# Tuning a nanobody against an Archangiaceae lyase

The target is a lyase protein from the bacterial family Archangiaceae, and the sequence here may be just one domain of it. The binding site spans helices, strands and loops, mixing hydrophobic and charged residues. The binder is a 121-residue nanobody.

Target sequence: MTLSAEKLLAIANNYWDSSKDFYLRQETSPRTERLQATWTRELENVERWWSFRDDLQHSLPGFELKLMGSTADAGFRLIAYPILCTQLPRYNWSIVGCISILAPVYTVYAVEYDHTDGKRSQFKAIFEPTRPGMDFPVRVISRKIEETFGFSAVPSDIARTPIPLFVESKEPPHTTLFDALFTSEPASIP

Starting nanobody: QVQLQESGGGLVQAGGSLRLSCAASGRIVSRLALGWFRQAPGKEREFVAAISWSSGYKNYADSVKGRFTISRDNAKNTVYLQMNSLKPEDTAVYYCAASFNFGDPNEYDYWGQGTQVTVSS

Backbone model:
């Protein structure tokens, strides 16, 4: 199957509106209802997501995984936190695998942050996770997603394609396929 | 980073109603599921109901379905639990909680201090 921006947009168009009409009337659109129904089906079988998290955890020594399944998103996120924060150089990032519930695709990106008074702050998404130390968790997460789900990685240029849809707080011309298939707030992690 | 404040608890006779409120503030509130848990003396804390902030997706424990209704007011960052047809076994401390994973009732990361609900027979 050839992955294309046009094919992915056709899928996304089933779940997100091209106008604010329903929002302005304080109504739920048929596309919003379809997204909600998709989340309901995934949450009724959520144990398979917990099993995937546990399986992936066994393959990632040095990282602690958290599963994030916000219904404001269009996918589940697996967040790998480095657990050896006292080593030099200090790791100030986490690797995020995001698996769409709308299309058979995934993406792996990073979130960088500061450490202040024992808390993370200043979260920033890094869509090309190529810094030292990232290669191992990126490859492991990607391989496990492909082995378990048979899903395809979305190339960065396709993911950044602007689309004429409203996704949460994103609107044209700023909305992208990434927002519609994965998350409109990629830096929002615990 | 997320703060939760409950209110609305009190004493009520069996068959009565109460409405609990939970005000949420902090970072990334739009990505949270908010929920209610309760703990009776000598028992483990149990899930009652949850609602996602953005989509309004709701989930209820079997023991409260049809009697309790969870709802939200996004303008006030507040979630409500309307409790109708109350029974003495509903007596408990009710806690508001927030999670990034709506599908896992055991992964709530943020908790309020609790509000007492007492249902007299």

Nothing here is measured in a lab: every structure and outcome is a computed prediction. Numbering runs sequentially along each chain, with no antibody scheme. Each trial mutates the best design so far, called the template.

## 1. S55I/D104Q

The S55I/D104Q pair boosts predicted affinity for the target. In CDR2, S55 hydrogen-bonds to target T71, whereas isoleucine gives up that bond and rests against both T71 and Q36. In CDR3, position 104 touches target W50 before and after, while nearby N101 gains hydrogen bonds to W50 and the target's L67 backbone. Either mutation could be responsible, and both enter the template.

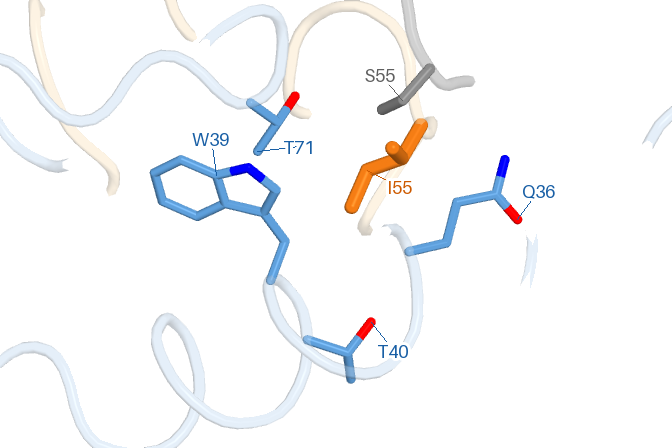
S55I with the old side chain in gray, the new one in orange, and target Q36, W39, T40 and T71 in blue. Each close-up shows one of several predicted models, with close polar atoms joined by dashes; only those that persist from model to model count as bonds in the text.

## 2. F100R/G103L

Applied to this binder, F100R/G103L is predicted to help binding. In CDR3, F100 lies against target M68 and P190, while arginine instead hydrogen-bonds to S188. Binder G103 only grazes target W50, but leucine reaches L67, G69 and F76 as the nanobody shifts position. Covering that hydrophobic patch is a plausible benefit, though this trial cannot separate the mutations. Both are kept.

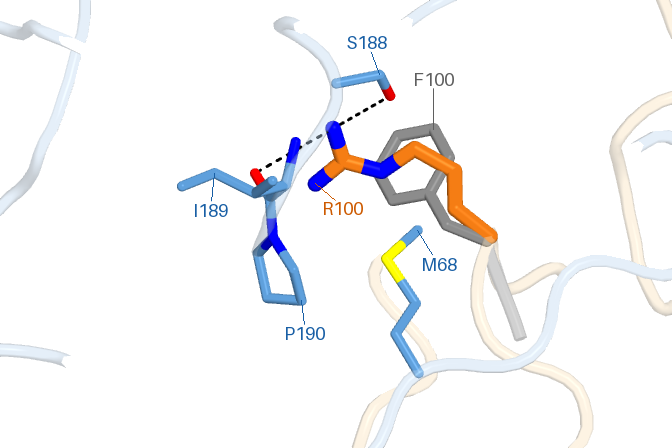
F100R near target M68, S188, I189 and P190, with the old binder laid onto the new pose.

## 3. I55T/N101M

Compared with the template, I55T/N101M is much weaker in the model. Binder I55 contacts target Q36, W39 and T71, while N101 hydrogen-bonds to the backbone of target L67 and G69. Threonine offers less hydrophobic surface, and methionine cannot replace the amide's bonds. The variant cannot be placed reliably on the target, so these explanations are guesses. The template stays.

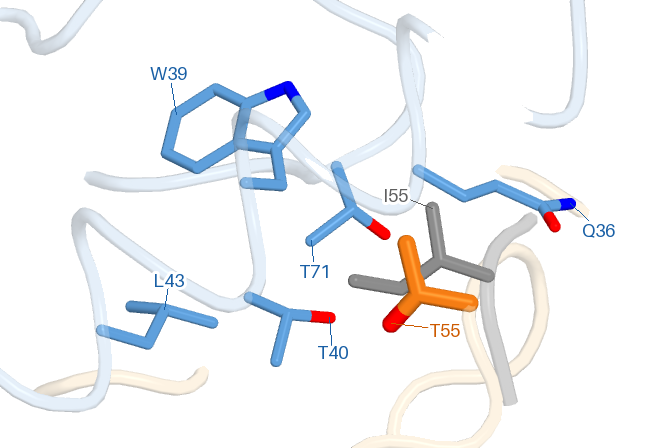
I55T with target Q36, W39, T40, L43 and T71.

## 4. R27K/R31S

With R27K/R31S, modelled binding drops sharply. In CDR1, R27 forms a salt bridge with target E185, and R31 pairs with target D73 and E185 while hydrogen-bonding to S184. Afterwards, K27 has no stable partner, S31 touches only target A72, and the pose moves. Losing the charge pairing with these acidic loops is the likely cost. Neither mutation is kept.

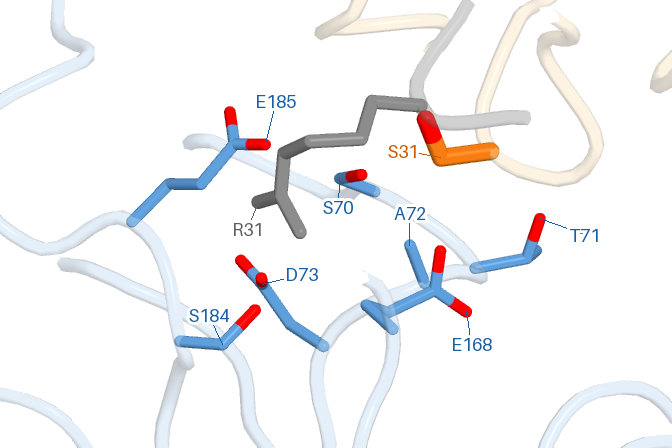
R31S with target S70, A72, D73, S184 and E185.

## 5. S54N/Q104D

The S54N/Q104D variant is a better predicted binder than the template. Binder S54 contacts target Q36, T71 and A72, whereas asparagine leaves A72 and packs against T71, retaining hydrogen bonds there. Position 104 returns to aspartate and loses its contact with target W50. These changes do not clearly explain the gain, but both mutations carry forward.

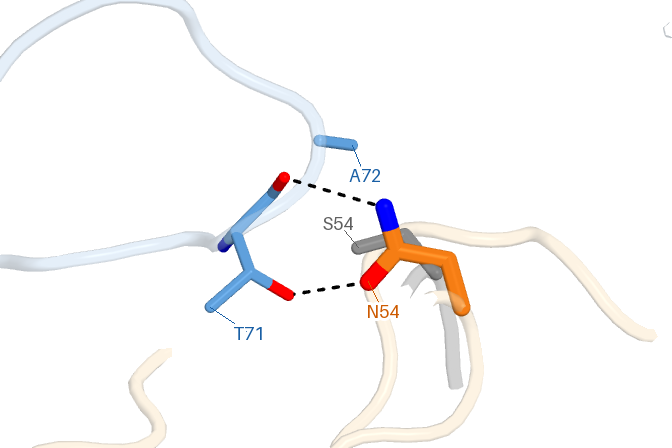
S54N beside target T71 and A72.

## 6. I55R

For I55R, the model expects binding to fall steeply. Arginine gains a salt bridge with target E168 and a hydrogen bond to the T71 backbone, but loses isoleucine's packing against T71. Binder N54 also stops packing there, and binder S30 loses its hydrogen bond to E168. The new polar contacts apparently cannot repay the disruption, so I55 stays.

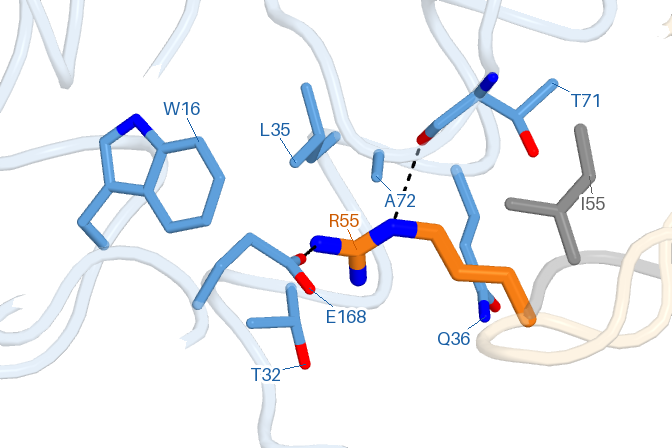
I55R with target Q36, T71, A72 and E168.

## 7. R31K/R100F

The R31K/R100F pair compromises predicted affinity. K31 keeps the positive charge but loses the salt bridges to target D73 and E185 and the hydrogen bond to S184, perhaps because lysine is shorter and has fewer hydrogen-bond donors. F100 gives up the bond to target S188 and only brushes M68 and S70. Either loss could matter, and the template is unchanged.

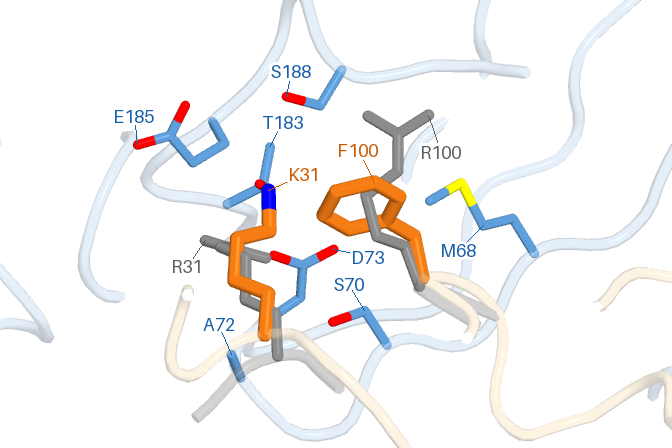
R31K/R100F with target M68, S70, D73, E185 and S188.

## 8. R31H

On this template, R31H is predicted to harm binding. Histidine touches target A72 but makes none of arginine's bonds to D73, S184 or E185. Shorter and usually uncharged, it seems poorly suited to linking these loops. R31 stays.

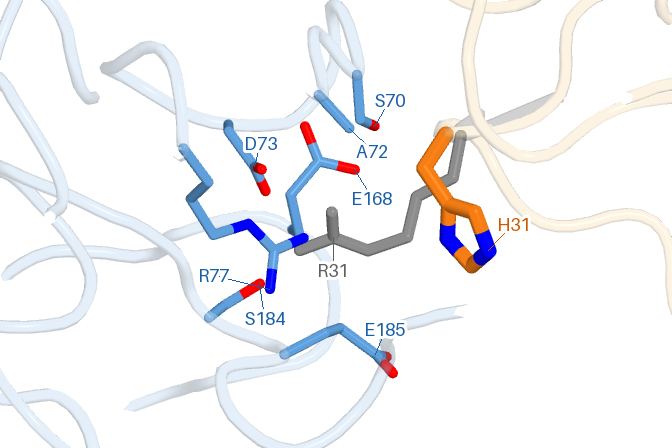
R31H with target A72, D73, R77, S184 and E185.

## 9. R31N/Y57W

Set against the template, R31N/Y57W is computed to be far weaker. N31 makes only glancing contact with target S70, A72 and E185. In CDR2, Y57 lies along the target helix at T40, L43 and E44, while the bulkier tryptophan retains only L43. Both losses may contribute, and the pair is dropped.

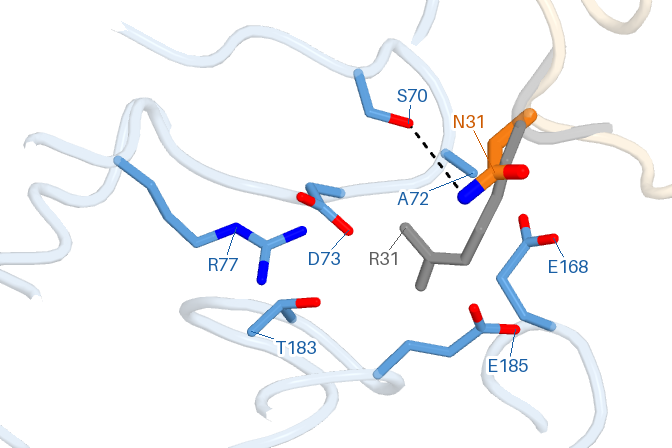
R31N with target S70, A72, D73 and E185.

## 10. E107D

With E107D, binding rises, according to the model. The shorter acid in CDR3 keeps its salt bridge to target K66 and its contact with P190, and now also packs against K66. Binder D104 gains its own salt bridge to that lysine. Removing one methylene seems to let both acids gather around the same positive charge. E107D joins the template.

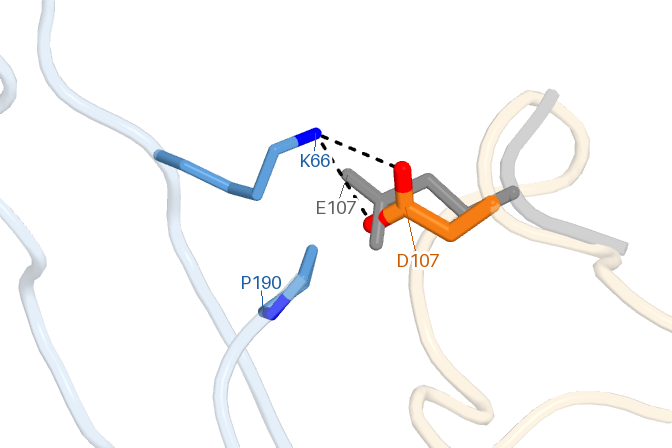
E107D beside target K66 and P190.

## 11. R31F

The R31F variant is a worse predicted binder than the template. Phenylalanine leans against target E185, but its ring cannot reproduce the salt bridges to D73 and E185 or the hydrogen bond to S184. Bulk alone appears insufficient here, and the mutation is discarded.

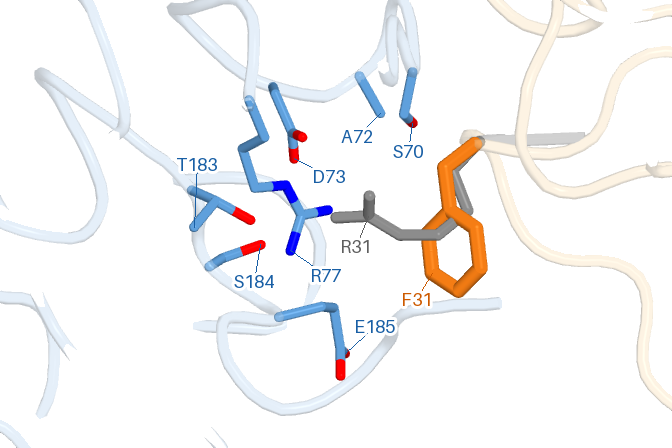
R31F with target D73, R77, S184 and E185.

## 12. I55N/N101Y

For I55N/N101Y, the model expects a large fall in binding. Asparagine puts a polar group where I55 meets target Q36 and T71, and tyrosine may be too large to fit where N101 bonds to the target backbone. With no trustworthy pose for the variant, neither idea can be checked. The template stands.

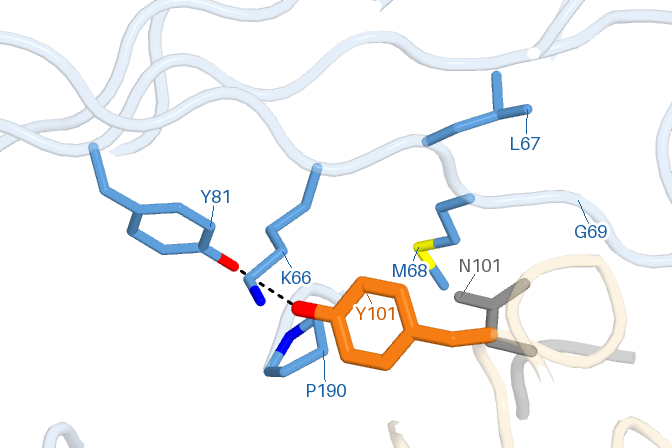
N101Y with target K66, L67, M68, G69, Y81 and P190.

## 13. I55L/L103Y

The I55L/L103Y pair severely compromises predicted affinity. L55 keeps contact with target Q36 and T71 and adds W39. Y103 touches target L43 and G69 but abandons L67, M68 and F76, while binder R100 and D104 lose their bonds to target S188 and K66, respectively. A poor fit for the larger, more polar tyrosine is plausible, although I55L may share the blame. Neither is kept.

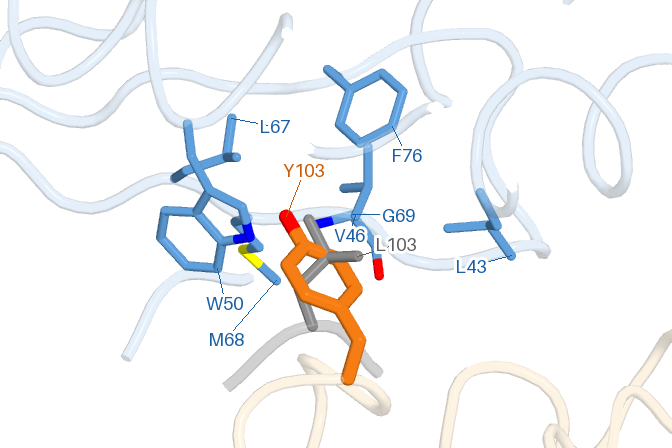
L103Y with target L43, L67, M68, G69 and F76.

## 14. R31K/S52V

Applied to the template, R31K/S52V is predicted to be detrimental. K31 pairs with target E168 in place of D73 and E185, and binder S30 loses its hydrogen bond to E168. In CDR2, S52 sits against target T71, which valine hardly touches. Lysine again fails to reproduce arginine's contacts, though valine may also carry a cost. Both are set aside.

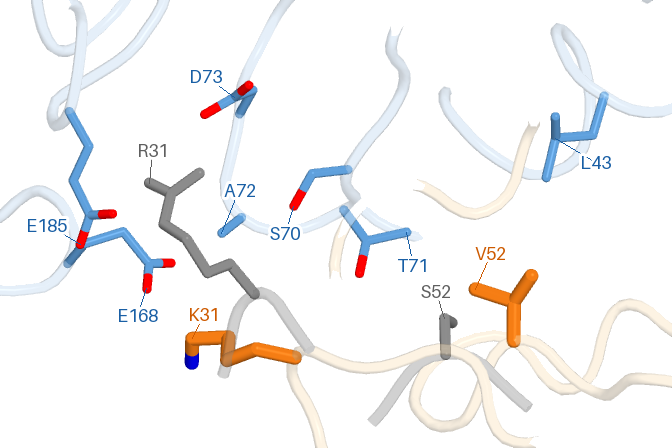
R31K/S52V with target T71, A72, D73, E168 and E185.

## 15. R100F

Compared with the template, R100F is about equivalent in predicted binding. Phenylalanine loses the hydrogen bond to target S188 and skims M68, G69 and S70, while binder R31 loses its salt bridge to target E185. This tolerance suggests that R31K drives the loss in trial 7 and G103L the gain in trial 2, though the templates differ. R100 stays.

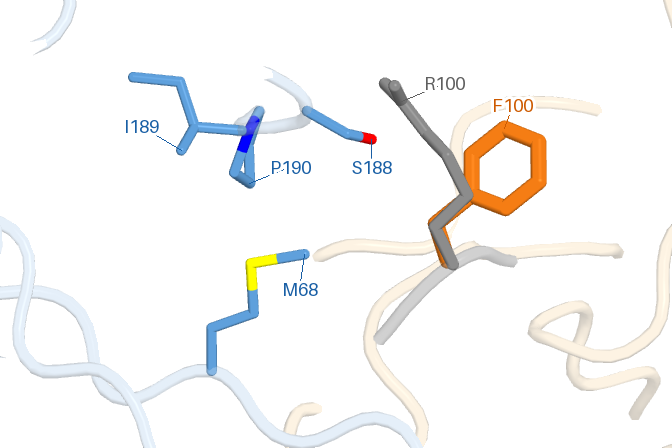
R100F with target M68, S188, I189 and P190.

## What this target wants from a binder

The best design comes from trial 10 and carries S54N/S55I/F100R/G103L/E107D. It is predicted to bind far better than the starting nanobody, with a confidently modelled interface.

Final nanobody: QVQLQESGGGLVQAGGSLRLSCAASGRIVSRLALGWFRQAPGKEREFVAAISWNIGYKNYADSVKGRFTISRDNAKNTVYLQMNSLKPEDTAVYYCAASRNFLDPNDYDYWGQGTQVTVSS

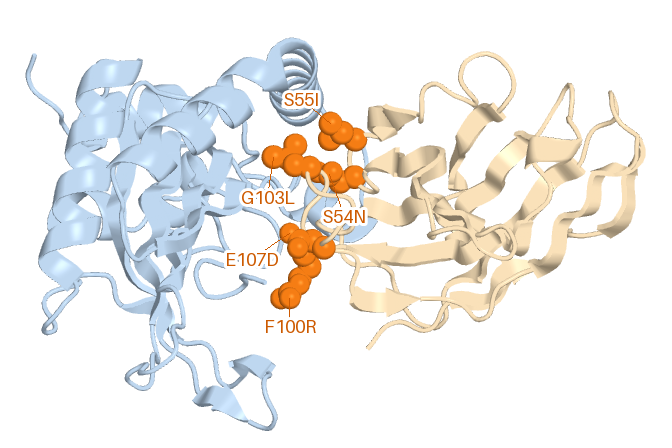
The final complex, with the target in pale blue, the binder in pale orange and side chains that differ from the start as orange spheres.

In CDR1, the predictions favor arginine at 31, reaching target D73, S184 and E185. Histidine and phenylalanine each do worse as single mutations, and every pair that replaces R31 also loses, even with lysine.

In CDR2, they favor polar S52 and N54 around target T71, hydrophobic I55 against target Q36 and T71, and Y57 along the helix. Arginine at 55 is the clearest thing to avoid, since the other evidence here comes from paired mutations.

In CDR3, the favored arrangement has N101's amide bonding to the target backbone, L103 covering the hydrophobic patch around target L67 and F76, and short acids at 104 and 107 pairing with target K66. Position 100 accepts arginine or phenylalanine. Larger side chains at 101 or 103 look risky, although each is tested only alongside a mutation at 55.